A glutamate sits in a loop of our target, just ahead of a pair of serines, where both chains of an antibody Fv reach it. The target is the citrate lyase acyl carrier protein of Streptococcus pyogenes serotype M1. Every structure here is computed, and every verdict on binding is inferred from those models, with nothing measured.

Here is the target: MDIKQTAVAGSLESSDLMITVSPNDEQTITITLDSSVEKQFGNHIRQLIHQTLVNLKVTAAKVEAVDKGALDCTIQARTIAAVHRAAGIDQYDWKEIDSWNV

And here is the starting Fv: VH: QVQLVQSGAEVKKPGASVKVSCKASGYTFTGYGINWMRQAPGQGLEWMGWINPEYGYATYADKFQGRVTFTLDTSISTAYMELSRLRSDDTAVYYCARHDSPLGEDYEQKAIWGQGTLVTVSS VL: DVVMTQSPLSLPVTLGQPASISCRSSQSVSYSGGGTFLHWYLQKPGQSPQLLIYLASNRASGVPDRFSGSGSGTDFTLKISRVEAEDVGVYYCMQSLEEPLTFGQGTKLEIK

Modelled complex:
Amino acid sequence: MDIKQTAVAGSLESSDLMITVSPNDEQTITITLDSSVEKQFGNHIRQLIHQTLVNLKVTAAKVEAVDKGALDCTIQARTIAAVHRAAGIDQYDWKEIDSWNV
Amino acid sequence: QVQLVQSGAEVKKPGASVKVSCKASGYTFTGYGINWMRQAPGQGLEWMGWINPEYGYATYADKFQGRVTFTLDTSISTAYMELSRLRSDDTAVYYCARHDSPLGEDYEQKAIWGQGTLVTVSS
Amino acid sequence: DVVMTQSPLSLPVTLGQPASISCRSSQSVSYSGGGTFLHWYLQKPGQSPQLLIYLASNRASGVPDRFSGSGSGTDFTLKISRVEAEDVGVYYCMQSLEEPLTFGQGTKLEIK
């Protein structure tokens, strides 16, 4: 998916993730994470966000995330929503998306 | 049907520990966090913290930091709260409640609290 | 910690009359573009708390439409348009934006 604009999903609520997705002129994916569980799970959270972008066929994005202890399903859902909003796409392939969590 | 069933009432002496169980049924246990609250007799509700079942990490309110531990046994869909170095002012009903997903739909459906466990601390 | 202050703490009401409960937070529990992380619970005598209103204004499943919530930022109101006998209990507001999650002191609603 082609990232065309800046978009946000999620919130700063306890147990949520707020994620901002923007175009990246460097033609790569960059992820900045501020997480309440950074020391134990920061690498996992970054990898889950990155894998979700790859599964959505994103090759270039700037991602800024603030995590308040979100579950994996929340992290993935917020990333999917932010990417779709940032690409200007309102049709989701839920069948394919659901298949990623086997 | 979604349920949280807690262990029975306990009577403890000051300085002891108590471990309250909270058994979940009717939903995917690892898909939701568990909050712990308490309510002293005739008093309001107080949040103690919550545990994320996917990673087994817990967040504790500062008041309880160092005295409370949340654990899980995912094989039997059960959460535990252990409170140590009990004092008489720890006498309360202790509740577990499902920590609902912020994704909206589950938020709407969920007033899922356990029935409560009375812990009495007296000499 | 976000302090939640309810008023009144005791609310005697005549059956069939309206009731109103106020909740104030010590800081905003609303987030721009996100919502309002304020919830209302009822604890009926001898029962666990039950959710009435979530995100300031949404009724939980099975809650009668005589219950309504409103407010934003720091000031919130729960209204009961016509009090019924089963509405007796203690009402709590709760915020979920900042940890620790915090409850108001409770408002005891009684039929006079």

Numbering runs sequentially along each chain, without an antibody scheme. Binder residues carry VH or VL, and residues without a prefix are the target's, so our glutamate is Glu13. At the start, VL lies along Ser11 to Ser14, CDR-H2 covers Phe41, Leu71 and Asp72, and CDR-H3 reaches the helix bearing Thr74 and Arg78.

The first design combines VH E54Q, Y55R and Q109R, and its predicted affinity is higher. VH Glu54 places a negative charge beside Asp72; glutamine removes it while still touching Leu71 and hydrogen bonding to the Asp72 backbone. VH Arg55 gives up the tyrosine's contacts with His44, stays against Phe41 and forms a salt bridge with Asp72. VH Arg109 pairs with Glu13, where the glutamine had no lasting contact. All three suit an acidic surface, though we cannot divide the credit. We carry them forward as the best design so far.

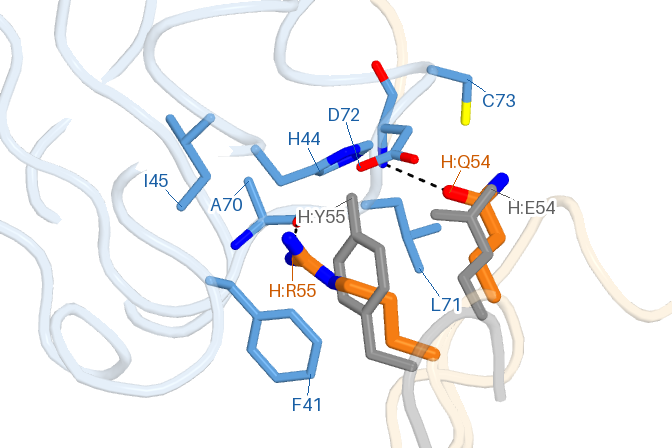
VH Y55R and E54Q near Phe41, His44, Leu71 and Asp72, with old side chains in gray, new ones in orange and target residues in blue. Here and below, any dashes link polar atoms that lie close in one sampled model; a bond that most other predictions lack is treated as absent in the text.

With VL L97D, the Fv is predicted to bind worse. The leucine rests against Leu12, whereas aspartate only grazes Leu12, Glu13 and Ser14. Losing that hydrophobic fit is a plausible cause, and the leucine stays.

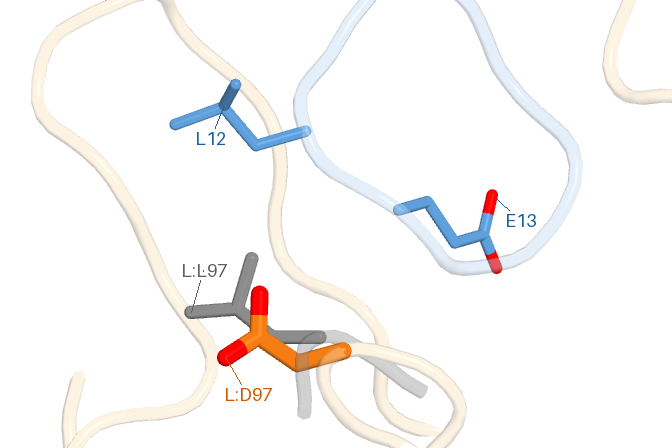
VL L97D beside Leu12 and Glu13.

Making VH G33I, S101P and E105P together leaves predicted affinity about the same. Each position goes from little or no contact to real packing: VH Ile33 against Ser15 and Leu71, VH Pro101 against Leu71, and VH Pro105 against Trp94. Meanwhile VH Asn52 and VH Pro53 come away from Leu71, so gains and losses may cancel. We set this combination aside.

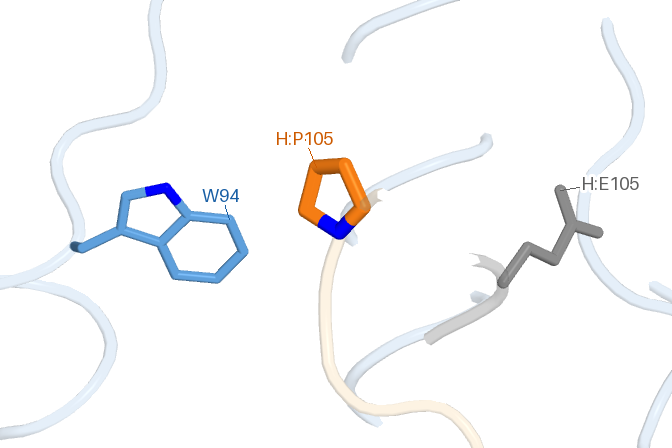
VH E105P beside Trp94, with the old binder laid onto the new pose.

The reversion VH R55Y also makes little difference to predicted binding. Tyrosine keeps Phe41, adds His44 and replaces the salt bridge to Asp72 with a hydrogen bond. In this setting, an aromatic ring with a hydroxyl seems a fair exchange for a charge. The best design so far retains arginine.

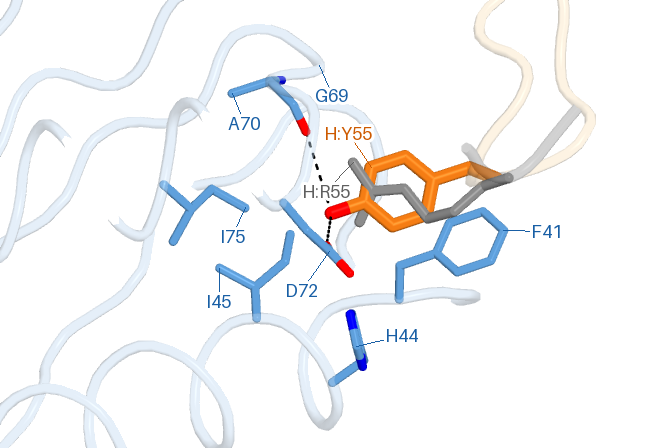
VH R55Y among Phe41, His44, Ala70 and Asp72.

Next comes VL G33D, which is predicted to bind about as well as the best design so far. Glycine has no stable contact here, and aspartate merely brushes Val8 and Met18. The position is probably too peripheral for this charge to matter, and the mutation is not kept.

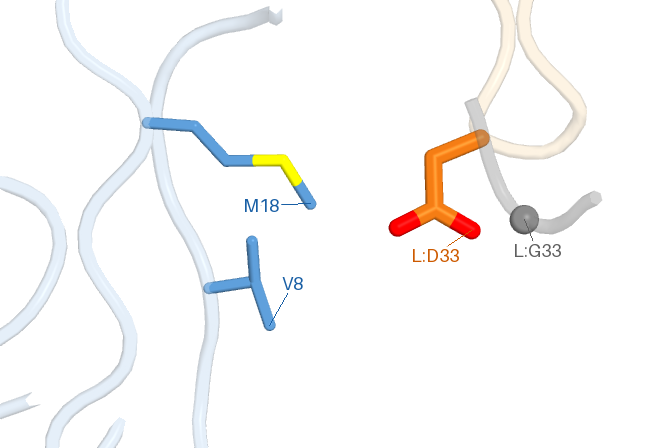
VL G33D near Val8 and Met18.

For VL L97I, predicted affinity is lower. Isoleucine is as hydrophobic as leucine, yet it too loses the packing against Leu12 and only skims the loop. Taken with the aspartate, this suggests that shape matters: a side chain branching nearer the backbone may not fit as leucine does. Again we keep leucine.

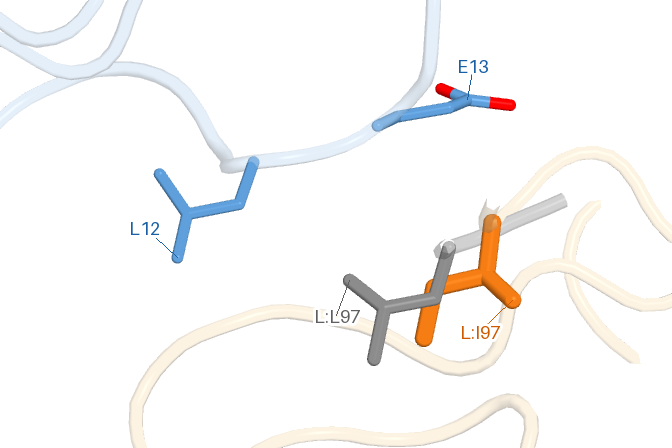
VL L97I beside Leu12 and Glu13.

VH Q54M leaves predicted binding essentially unchanged. Methionine lies against Asp72 but lacks glutamine's backbone hydrogen bond and its contact with Leu71, and the neighboring VH Arg55 loses its salt bridge. The contacts do not explain why this costs so little. Glutamine remains.

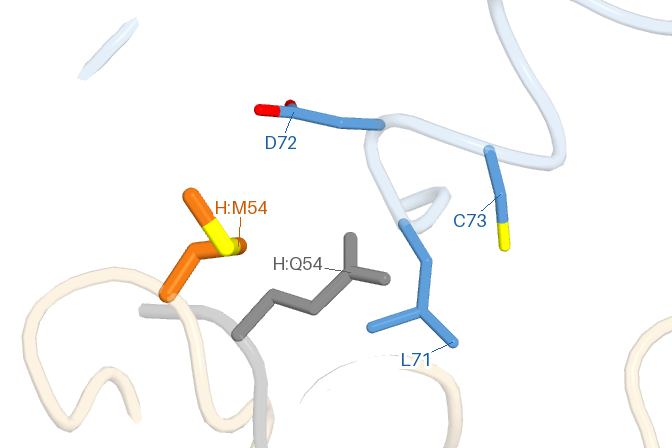
VH Q54M next to Leu71, Asp72 and Cys73.

Now take VH S101P alone: this design is predicted to bind better. Serine makes no consistent contact, while the proline ring settles against Leu71 and Cys73. Proline offers nonpolar surface and restricts the backbone, which may steady CDR-H3. The gain comes even though VL Leu97 slips off Leu12, so that contact is not indispensable. It also suggests that the two accompanying mutations masked a benefit earlier. VH Pro101 joins the best design so far.

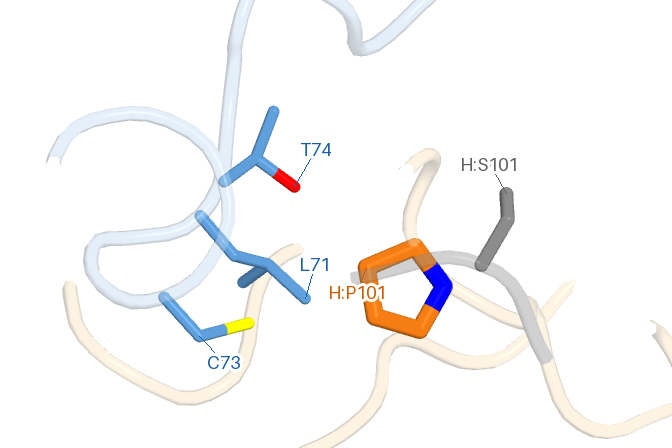
VH S101P with Leu71, Cys73 and Thr74, the old binder overlaid on the new pose.

Adding VH Q54R, VH H99L and VL E99V gives lower predicted affinity. VH Arg54 reaches His44 and pairs with Asp72, but VH Arg55 loses its hold on Asp72, Ala70 and Phe41, as though the arginines compete. VH Leu99 cannot make histidine's hydrogen bond to Ser15, nor VL Val99 glutamate's to Ser14. Any of these could contribute, and none is carried forward.

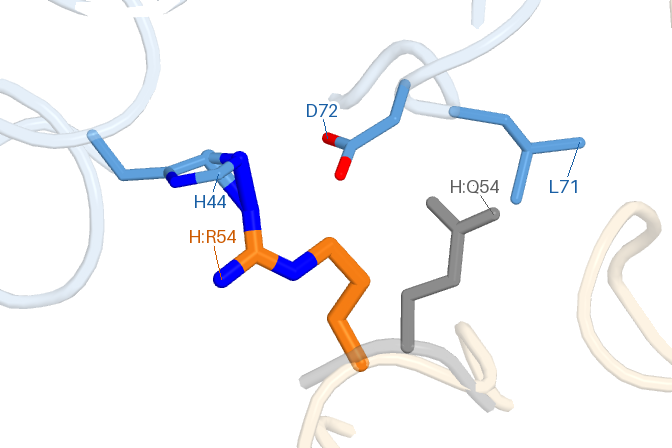
VH Q54R with His44, Leu71 and Asp72.

The design with VH L103Y is predicted to bind worse. Tyrosine keeps leucine's contacts with Cys73 and Thr74 and adds Ala77. However, VH Pro101 leaves Leu71 and Cys73, and the VH Pro102 backbone switches its hydrogen bond from Thr74 to Arg78. The larger ring may be levering the loop out of its seat, despite a new salt bridge from VH Glu105 to Arg85. Leucine is retained.

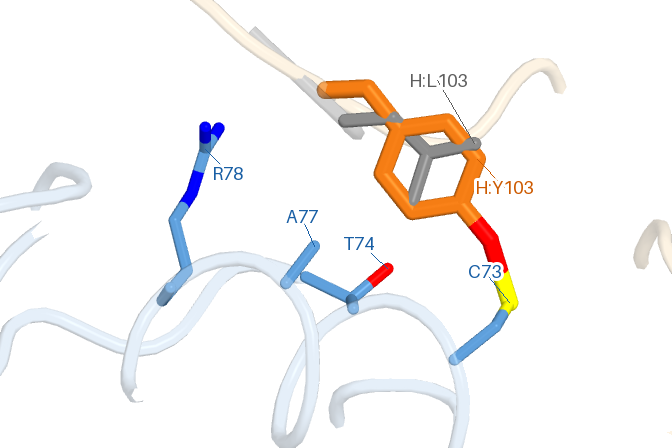
VH L103Y against Cys73, Thr74, Ala77 and Arg78.

With VH H99D, predicted affinity is higher. Histidine touches and hydrogen bonds to Ser15, whereas aspartate has no persistent target contact, so its own contacts cannot explain the gain. The effect may pass through the rest of CDR-H3: VH Pro102 now rests on Thr74, the VH Gly104 backbone hydrogen bonds to Arg78, and VH Tyr107 does so to Glu13. This becomes the best design so far.

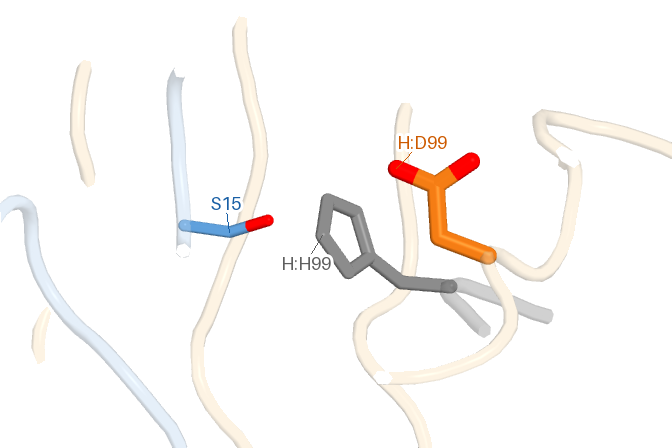
VH H99D near Ser15.

On this background we meet VH R55Y again, and it is predicted to bind far worse. Tyrosine contacts Phe41 and hydrogen bonds to His44 and Asp72, but arginine's salt bridge and its bond to the Ala70 backbone are gone. VH Trp50 also loses Ser15 and Gly69, and VH Asn52 loses its bond to the Gly69 backbone. The same mutation was neutral before VH S101P and H99D, so the altered CDR-H3 may leave CDR-H2 less freedom to accommodate a ring. Arginine stays.

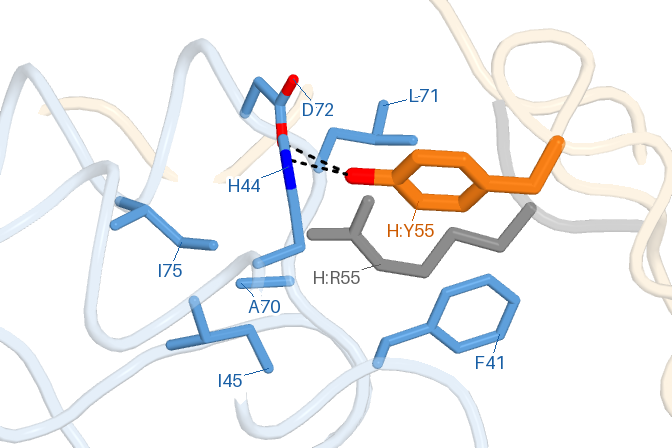
VH R55Y with Phe41, His44, Ala70, Leu71 and Asp72.

A design combining VH G31I with VL S32L and F37K has much lower predicted affinity. VH Ile31, like the glycine, hardly reaches the target, and VL Leu32 gains a contact with Val8. VL Lys37 gives up phenylalanine's packing against Ser11 and Glu13 and puts a positive charge near Arg78, and the whole pose shifts. Lost packing and repulsion make lysine the likeliest culprit, although it is never tested alone. All three are dropped.

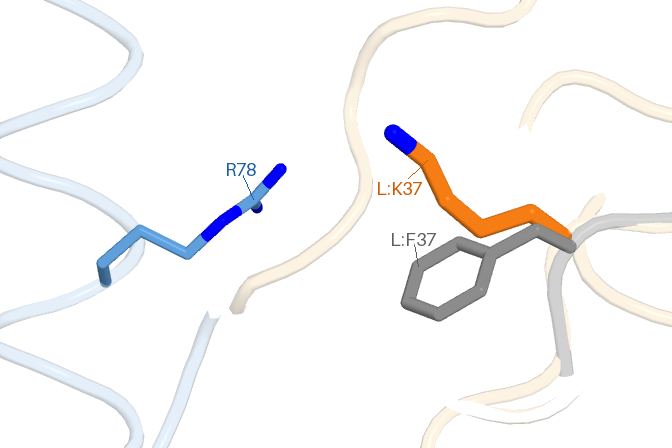
VL F37K near Arg78, with the old binder superimposed on the new pose.

With VH N52F, Q54I and G104Y, the Fv is predicted to bind far worse. The original residues hydrogen bond to the Gly69 backbone, the Asp72 backbone and Arg78, respectively. The mutant cannot be placed on the target with confidence, so we have no new contacts to trust. Removing two polar amides and crowding a glycine position could each be damaging, and we keep none of the mutations.

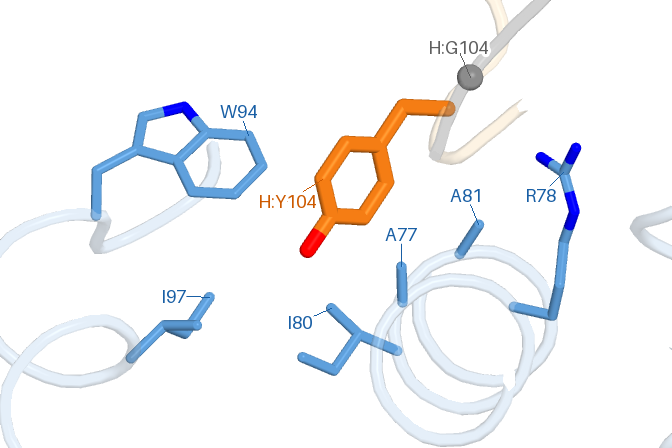
VH G104Y with Ala77, Arg78, Ala81 and Trp94.

The best design overall therefore carries VH E54Q, Y55R, H99D, S101P and Q109R, with VL unchanged. Its predicted affinity is far higher than the starting design's, with moderate confidence in the modelled interface.

Here is its sequence: VH: QVQLVQSGAEVKKPGASVKVSCKASGYTFTGYGINWMRQAPGQGLEWMGWINPQRGYATYADKFQGRVTFTLDTSISTAYMELSRLRSDDTAVYYCARDDPPLGEDYERKAIWGQGTLVTVSS VL: DVVMTQSPLSLPVTLGQPASISCRSSQSVSYSGGGTFLHWYLQKPGQSPQLLIYLASNRASGVPDRFSGSGSGTDFTLKISRVEAEDVGVYYCMQSLEEPLTFGQGTKLEIK

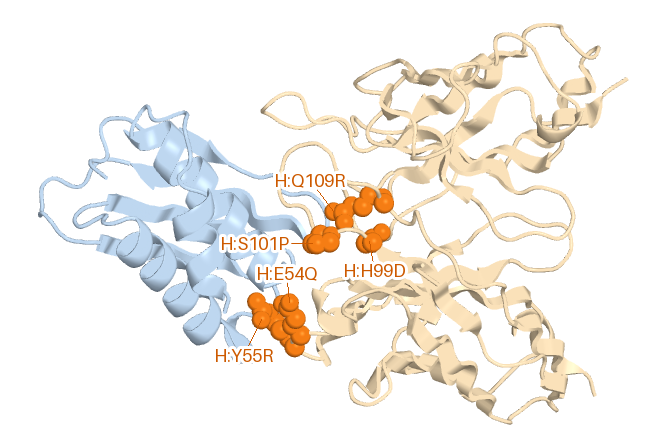
The final complex, with the target in pale blue, the binder in pale orange and side chains that differ from the start as orange spheres.

So what does this target want? Around Asp72, the predictions favor a neutral residue at VH 54 and arginine at VH 55, whose advantage over tyrosine appears only with the altered CDR-H3. Beside them, VH Trp50 and VH Asn52 hold Gly69. Along Leu71, Cys73 and Ala77, they favor compact nonpolar packing from VH Pro101 and VH Leu103, with VH Asp99 apparently helping indirectly. VH Gly104 offers its backbone to Arg78, and VH Glu105 pairs with Arg78 and Arg85. Around Glu13, the favored design brings a positive charge from VH Arg109, an aromatic face from VL Phe37, and hydrogen bonds from VH Tyr107, VL Ser96 and VL Glu99, while keeping leucine at VL 97.

The predictions disfavor tyrosine at VH 103 and aspartate or isoleucine at VL 97. Less certainly, since these mutations come in groups, they argue against a second arginine beside Asp72, a lysine near Arg78, and bulky replacements for the small residues that make backbone hydrogen bonds.